# Shaping a nanobody against a (2Fe-2S)-binding protein

A histidine sits just beyond two glycines in a loop of our target, a (2Fe-2S)-binding protein from a Deltaproteobacteria bacterium. The starting binder, a 118-residue nanobody, touches both this loop and a nearby helix. All structures and outcomes here come from computation, not experiment.

Target: MPVRFHFPDGQECEVESYSQLNLLAHAQIAERSVQSRCGGHRECGTCRVRIESGKVNEPSAEELELLHRAGAAPGMRLACQVFPESADPAGQPVVVRVPGEKFVDARGKSRR

Starting nanobody: EVQLVESGGGLVQAGGSLRLSCAASGSTFSSFLQRWYRQAPGKQRELVASITSGGIKKYVDSVKGRFTISRDNAENTLYLQMNSLKPEDTAVYYCWDLTLNGGNYEYWGQGTQVTVSS

A model of the two together, with the target as the first chain:
């Protein structure tokens, strides 16, 4: 079952899913990038994506707090915190939409 | 801090061979996917070879049959055996590692120069 990325330039790519790897790592395997100012450390809030379909882990409270402080639109996830679930026996793809916007690094924001 | 260190580069005549090594310094980590890239003067960096933790190997067409990627799992050391070298293989060669431990980070080596004279 693959992870399928839809990039803002209209390009699409697929990579075999690995439940031990986050979506940033999947993009790296496909030789594409998703923005991440902190490199996947759940600090910056810039690696926002939408999960359009497929089974993934539920967000942690820490992920949700960072998304809120970063001002993320409802339903967004942080790609560094999203892992495909290997327990889906149907093998349905995890479909990921990568936004075209560049996001501001939340580490410089106060009172969020 | 983990650092990848390449060695084994140098000057060699066409038709010759070199073996590149890539060893991690610092903390022990577990690799998921490892690659060799190269960058010739005036060109973009290109993938040369890759190997998964399960041993699946892939090569760019221009090096198939001449280059072999391998790893020593006990030493966590990546190799590139380069045979039948051509002047077109002249480049800085970089190792690259995508880890399983420590949050799925990628690491790059500093590069080692390979120069193939005619």
């Amino acid at each position: 079952m693959p992870v399928r990325f839809h990039f803002p330039d209209g390009q699409e790519c697929e990579v075999e899913s690995y439940s031990q790897l986050n979506l940033l790592a999947h993009a790296q395997i496909a030789e594409r990038s998703v923005q991440s100012r902190c490199g996947g450390h759940r600090e910056c809030g810039t690696c926002r994506v939408r999960i359009e379909s497929g089974k993934v882990n539920e967000p942690s409270a820490e992920e949700l707090e960072l998304l809120h402080r970063a001002g993320a639109a409802p339903g967004m996830r942080l790609a560094c915190q999203v892992f495909p679930e290997s327990a889906d026996p149907a093998g349905q793809p995890v479909v990921v939409r990568v936004p075209g916007e560049k996001f501001v690094d939340a580490r410089g924001k106060s009172r969020r | 801090e983990v650092q990848l260190v390449e060695s084994g580069g140098g000057l060699v005549q066409a038709g010759g061979s070199l073996r590149l090594s890539c060893a991690a310094s610092g903390s022990t980590f577990s690799s998921f996917l490892q690659r060799w890239y190269r960058q010739a003067p005036g060109k973009q960096r290109e993938l040369v070879a890759s190997i998964t933790s399960g041993g699946i190997k892939k090569y760019v067409d221009s090096v198939k049959g001449r280059f072999t990627i391998s790893r020593d799992n006990a030493e966590n050391t990546l190799y590139l055996q380069m045979n039948s070298l051509k002047p077109e293989d002249t480049a800085v060669y970089y190792c690259w590692d995508l880890t399983l431990n420590g949050g799925n980070y990628e690491y790059w080596g500093q590069g080692t120069q390979v120069t193939v004279s005619s």

Numbering runs sequentially along each chain, without an antibody scheme. Substitutions are always in the nanobody, and each variant is built from the best design so far, the current lead.

## 1. Phe32Tyr and Tyr105Met

Phe32, in CDR1, rests against target Tyr18, Leu21 and Ile29, while Tyr105, in CDR3, meets target His41. Would the Phe32Tyr/Tyr105Met variant be predicted to bind more weakly than the starting design, or more strongly?

Result: More weakly, most likely. No reliable bound structure emerges, and either the added hydroxyl at 32 or the lost ring at 105 could be responsible.

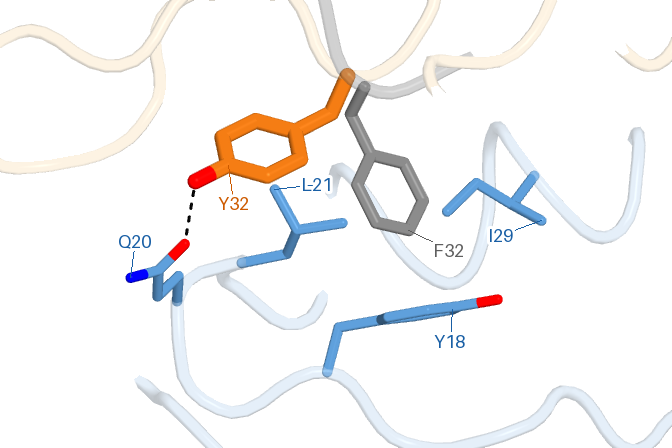
Phe32Tyr, old side chain gray and new orange, with target Tyr18, Leu21 and Ile29 in blue. Here and below, any dashes link polar atoms that lie close in one sampled model; the text counts only contacts that most of the models share.

## 2. Leu98Asp and Tyr105Met

Leu98, in CDR3, touches Ala25 on the target helix, and Tyr105 touches target His41. Would the Leu98Asp/Tyr105Met variant be expected to bind less well than the current lead?

Result: Yes, weaker binding is predicted. The new contacts are uncertain, but burying a charge against alanine's methyl group is plausibly costly.

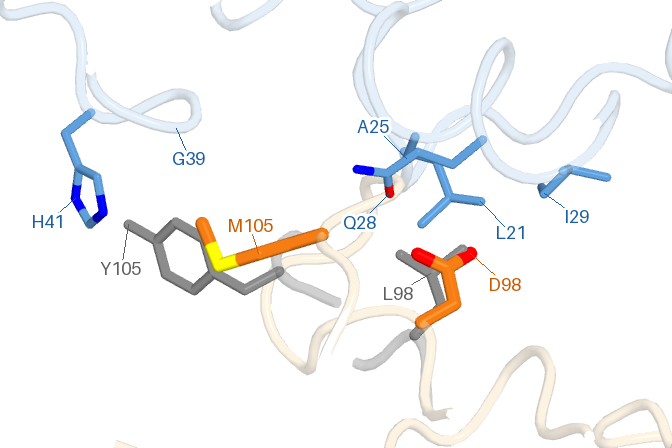
Leu98Asp and Tyr105Met overlaid on the earlier pose, with target Ala25 and His41.

## 3. Phe32Leu and Tyr105Ile

Phe32Leu and Tyr105Ile replace the rings facing target Tyr18 and His41 with branched aliphatic groups. Do they reduce predicted affinity?

Result: Yes, they reduce it. With no dependable pose, lost aromatic packing is only a possible explanation.

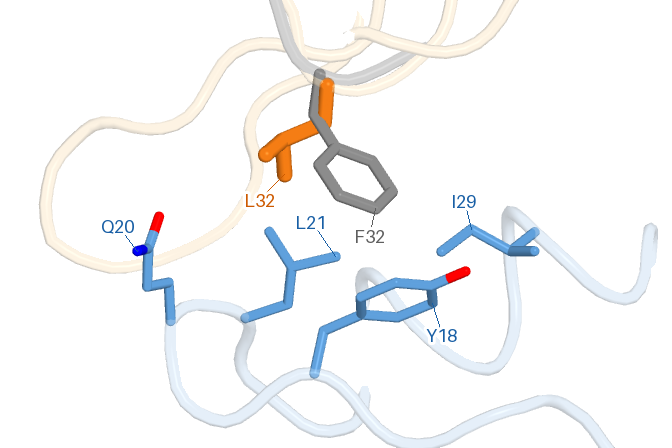
Phe32Leu overlaid on the earlier pose, with target Tyr18, Leu21 and Ile29.

## 4. Leu98Asp and Tyr105Phe

Leu98Asp changes the partner of target Ala25, and Tyr105Phe removes the hydroxyl from the ring beside target His41. Is modelled binding weaker or stronger?

Result: Weaker, most likely. The geometry is unresolved. Aspartate is the more drastic change, though its effect is not isolated.

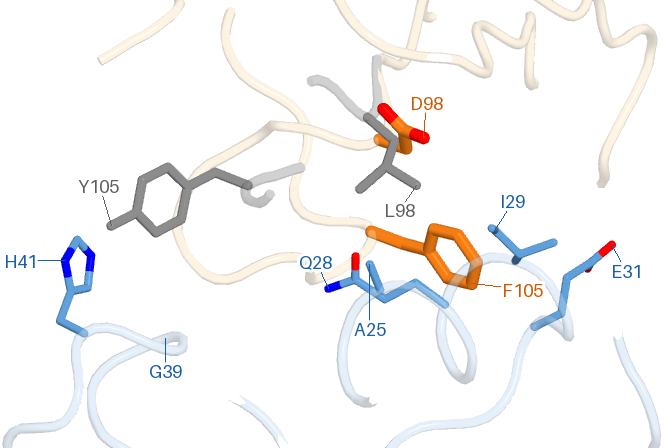
Leu98Asp and Tyr105Phe overlaid on the earlier pose, with target Ala25 and His41.

## 5. Phe32Met and Leu98Val

Phe32 and Leu98 together cover target Tyr18, Leu21, Ala25 and Ile29. Should we expect the Phe32Met/Leu98Val variant to bind less well?

Result: Yes, weaker binding is expected, and no clear pose forms. Both replacements are hydrophobic, so shape and reach may matter too.

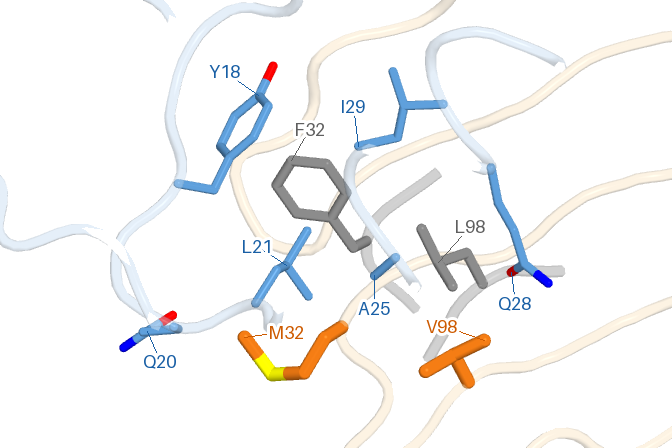
Phe32Met and Leu98Val with target Tyr18, Leu21, Ala25 and Ile29.

## 6. Asn104Val and Tyr105Glu

Asn104, in CDR3, touches target Leu21 and Asn22, hydrogen-bonding to the latter's backbone. Tyr105 leans on target His41. Do Asn104Val and Tyr105Glu lower computed affinity?

Result: Yes, they lower it. The contacts cannot be assigned, but valine's branching or glutamate's charge may suit this loop poorly.

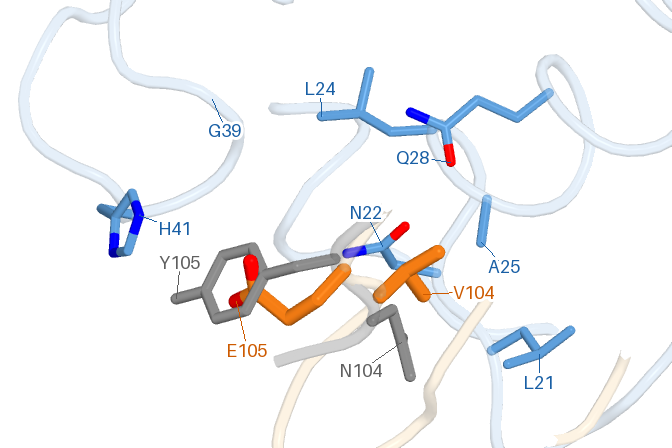
Asn104Val and Tyr105Glu overlaid on the earlier pose, with target Asn22 and His41.

## 7. Thr99Leu and Tyr105Arg

Thr99, in CDR3, has no steady target contact, whereas Tyr105 meets target His41. Would Thr99Leu with Tyr105Arg weaken or strengthen predicted binding?

Result: Weaken it, most likely. There is no trustworthy structure to explain why.

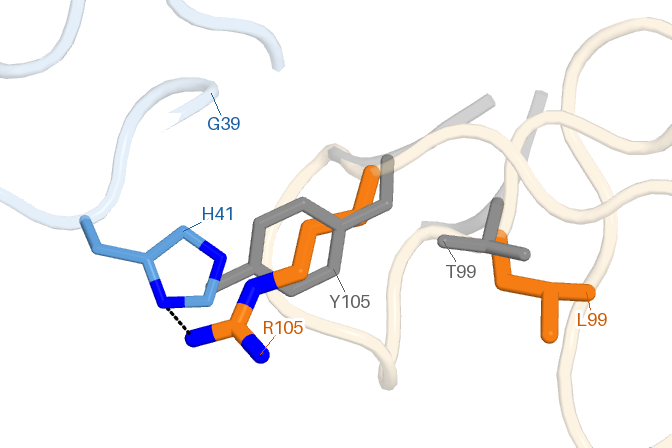
Thr99Leu and Tyr105Arg with target Gly39 and His41.

## 8. Leu33Met and Tyr105Leu

Leu33, in CDR1, only grazes target Ile29, and Tyr105 contacts only target His41. Would the Leu33Met/Tyr105Leu variant be expected to bind less well than the current lead?

Result: No, better binding is predicted, and this variant becomes the current lead. Met33 and the nanobody's Arg35 now pack against target Ile29, while Leu105 reaches target Gly40 as well as His41. Flexible methionine may fit the helix better, and compact leucine the loop, but their contributions cannot be separated.

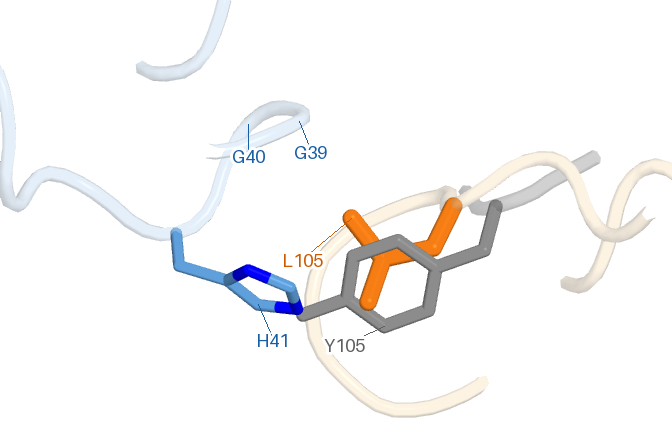
Tyr105Leu with target Gly39, Gly40 and His41.

## 9. Gly103Tyr and Asn104Tyr

In the current lead, Gly103's backbone hydrogen-bonds to target Asn22. Asn104 bonds to the backbones of target Gln20 and Asn22 and touches target Leu21. Do Gly103Tyr and Asn104Tyr reduce predicted affinity?

Result: Yes, sharply. No convincing pose remains, perhaps because two large rings crowd a close approach to the target.

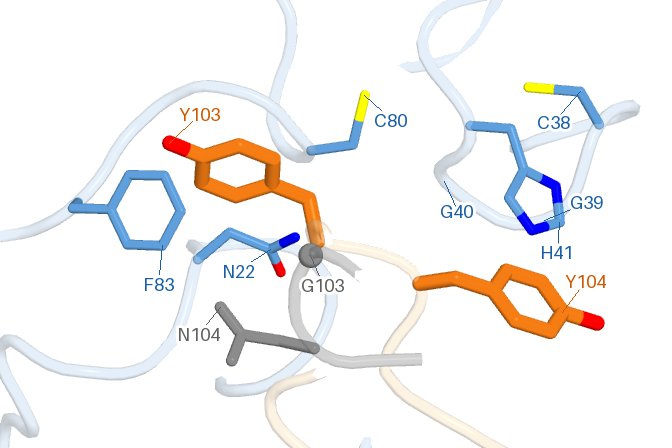
Gly103Tyr and Asn104Tyr overlaid on the earlier pose, with target Asn22, His41 and Phe83.

## 10. Arg35Leu and Gly103Arg

Arg35, in CDR1, lies against target Ile29 and hydrogen-bonds to its backbone, while Gly103 bonds to target Asn22. Would the Arg35Leu/Gly103Arg variant be predicted to bind more weakly or more strongly?

Result: Far more weakly, most likely. Its placement is uncertain, but leucine cannot supply arginine's side-chain hydrogen bond, and position 103 may lack room.

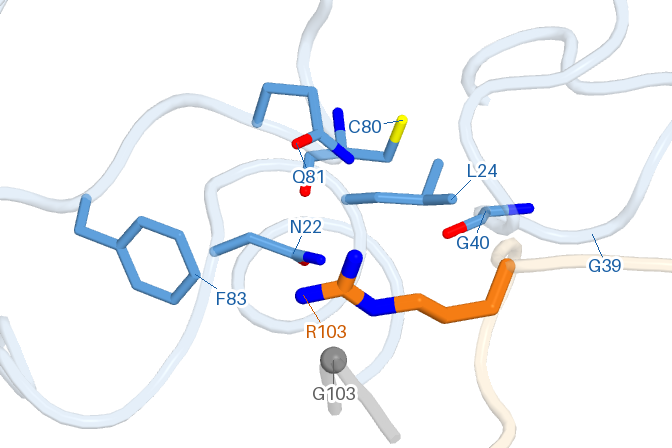
Gly103Arg overlaid on the earlier pose, with target Asn22, Gly40 and Phe83.

## 11. Arg35Met and Asn104Ile

Arg35Met and Asn104Ile replace side chains that bond to the target backbone at Ile29, Gln20 and Asn22. Is this variant expected to bind less well than the current lead?

Result: Yes, much weaker binding is predicted. The complex is poorly defined, and hydrophobic replacements may leave those backbone groups without partners.

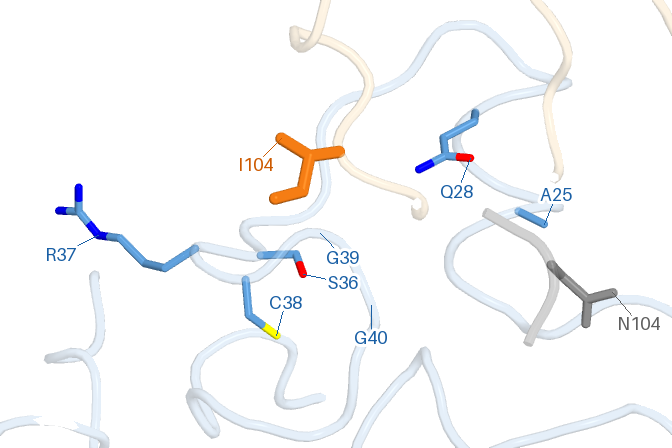
Asn104Ile overlaid on the earlier pose, with target Ala25, Gln28 and Gly39.

## 12. Arg35Glu and Asn104Leu

Arg35Glu reverses the charge beside target Ile29, and Asn104Leu replaces the amide bonded to target Gln20 and Asn22. Does computed affinity fall?

Result: Yes, steeply, with no reliable pose. Glutamate cannot donate a hydrogen bond to a backbone carbonyl, which may contribute.

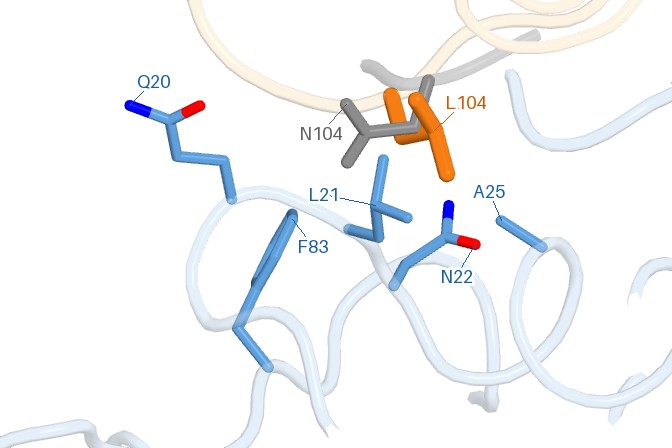
Asn104Leu with target Gln20, Leu21 and Asn22.

## 13. Phe32Tyr and Leu98Thr

Phe32 now rests on target Tyr18 and Leu21, and Leu98 on target Ala25 and Ile29. Would Phe32Tyr with Leu98Thr make modelled binding weaker or stronger?

Result: Much weaker, most likely. The new contacts are unknown, but both substitutions add hydroxyls where the target seems to prefer nonpolar partners.

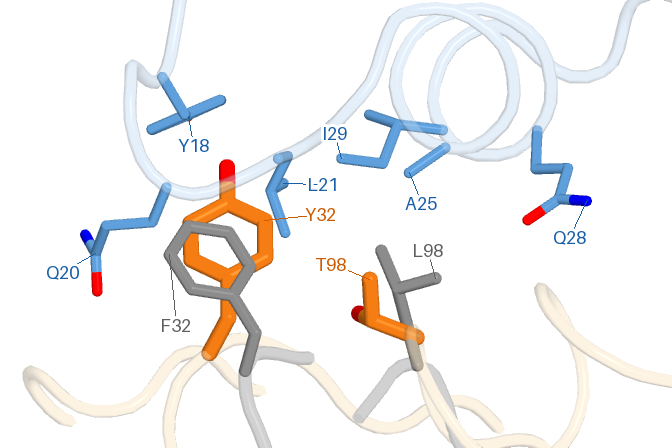
Phe32Tyr and Leu98Thr overlaid on the earlier pose, with target Tyr18, Leu21 and Ala25.

## 14. Phe32Ile and Leu105Phe

Phe32Ile removes the ring against target Tyr18 and Leu21, while Leu105Phe adds one where leucine meets target Gly40 and His41. Would one expect poorer binding?

Result: Yes, far poorer binding is expected. No settled pose appears, though the outcome fits a preference for phenylalanine at 32 and leucine at 105.

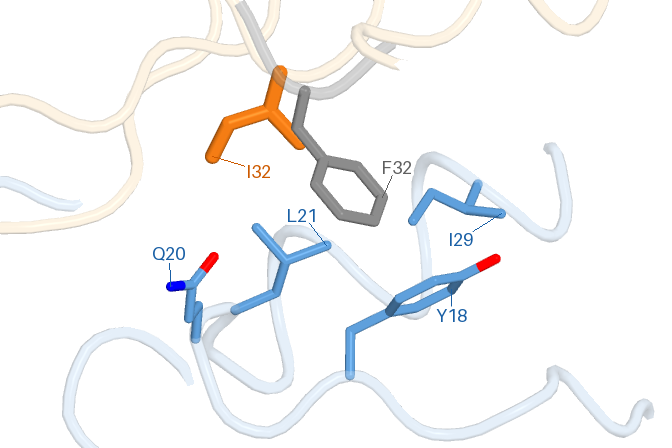
Phe32Ile with target Tyr18, Leu21 and Ile29.

## 15. Asn104Gly and Glu106Thr

Asn104 bonds to the backbones of target Gln20 and Asn22, while Glu106, in CDR3, touches and hydrogen-bonds to target Gln28. Do Asn104Gly and Glu106Thr reduce predicted affinity?

Result: No, they raise it greatly, and both join the current lead. Gly104 only brushes target Leu21, Asn22 and Ala25, and Thr106 touches target Gln28 without the hydrogen bond. However, the nanobody's Gly103 gains a backbone-to-backbone hydrogen bond with target Asn22.

Glycine may allow a loop shape that the larger replacements at 104 could not adopt, outweighing the lost side-chain bonds. Threonine may also contribute.

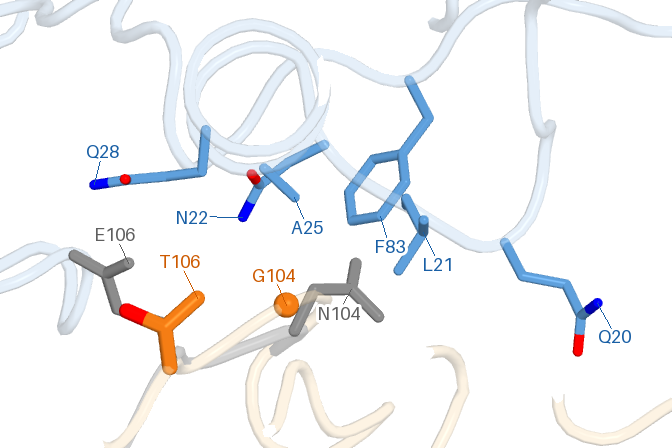
Asn104Gly and Glu106Thr with target Gln20, Asn22 and Gln28.

## 16. Leu98Glu and Leu100Val

Leu98 covers target Ala25 and Ile29, and Leu100, also in CDR3, lies against target Gln20. Would the Leu98Glu/Leu100Val variant be predicted to bind more weakly or more strongly?

Result: Far more weakly, most likely. The pose is uncertain, but glutamate brings charge to a hydrophobic patch, and valine may fall short of target Gln20.

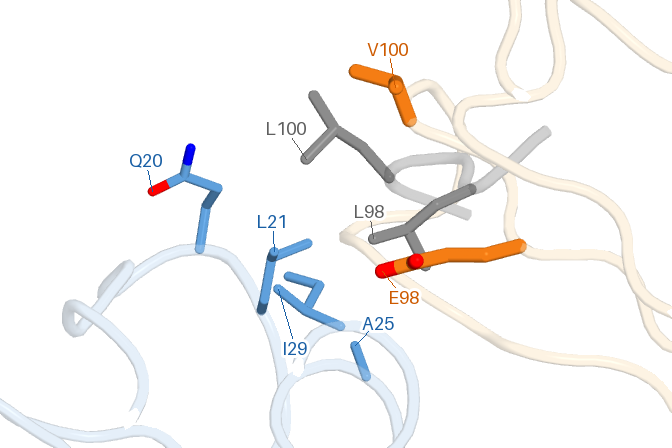
Leu98Glu and Leu100Val with target Gln20, Ala25 and Ile29.

## 17. Gly54Asp and Thr106Gln

Gly54, in CDR2, makes no consistent target contact, while Thr106 touches target Gln28. Would the Gly54Asp/Thr106Gln variant be expected to bind less well than the current lead?

Result: No, better binding is predicted, and both substitutions are carried forward. Gln106 keeps the contact with target Gln28, Leu105 regains packing against target Gly40, and Asp54 finds no steady partner. The longer glutamine may help seat CDR3, but the contacts do not establish which substitution helps.

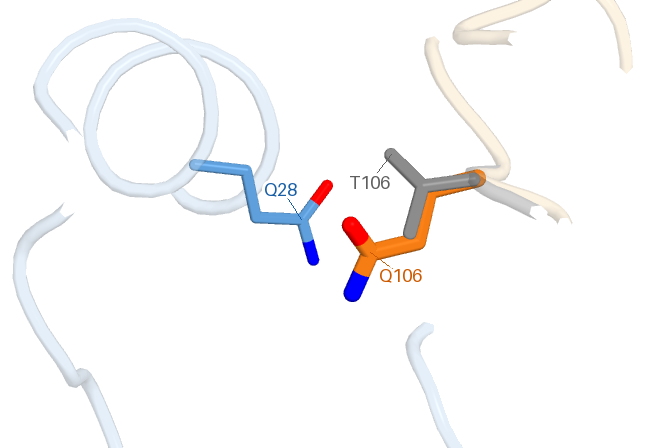
Thr106Gln with target Gln28.

## 18. Leu98Thr and Gly102Arg

Leu98 sits against target Ala25 and Ile29, while Gly102, in CDR3, just skims target Asn22. Do Leu98Thr and Gly102Arg reduce computed affinity?

Result: Yes, greatly, leaving no dependable pose. Threonine may cover the helix poorly, or arginine may crowd the loop.

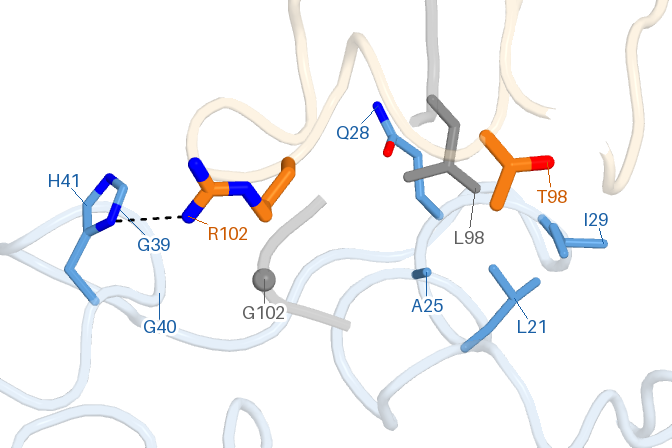
Leu98Thr and Gly102Arg with target Ala25, Ile29 and His41.

## What this target wants from a binder

The best design is variant 17, which is predicted to bind far better than the start and has a confidently modelled interface. It carries Leu33Met, Gly54Asp, Asn104Gly, Tyr105Leu and Glu106Gln.

Final nanobody: EVQLVESGGGLVQAGGSLRLSCAASGSTFSSFMQRWYRQAPGKQRELVASITSDGIKKYVDSVKGRFTISRDNAENTLYLQMNSLKPEDTAVYYCWDLTLNGGGLQYWGQGTQVTVSS

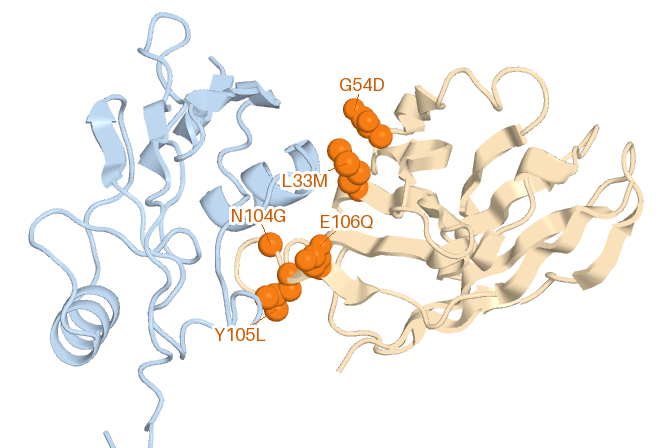
The final complex, target pale blue and nanobody pale orange, with side chains that differ from the start as orange spheres.

The predictions favor a closely fitted hydrophobic core: Phe32 on target Tyr18 and Leu21, Leu98 on target Ala25 and Ile29, and Met33 on target Ile29. Around it, Leu100 meets target Gln20, Leu105 meets target Gly40 and His41, and Gln106 meets target Gln28.

They also favor hydrogen bonds from Arg35 to the backbone of target Ile29, from framework Tyr37 to target Glu31, and from Gly103's backbone to target Asn22. Glycines at 103 and 104 appear to permit that close approach.

Because substitutions come in pairs, the cautions for individual positions are inferences. The predictions disfavor replacing Phe32 or Arg35, putting a shorter or polar side chain at 98, and adding bulk at nanobody positions 102 to 104.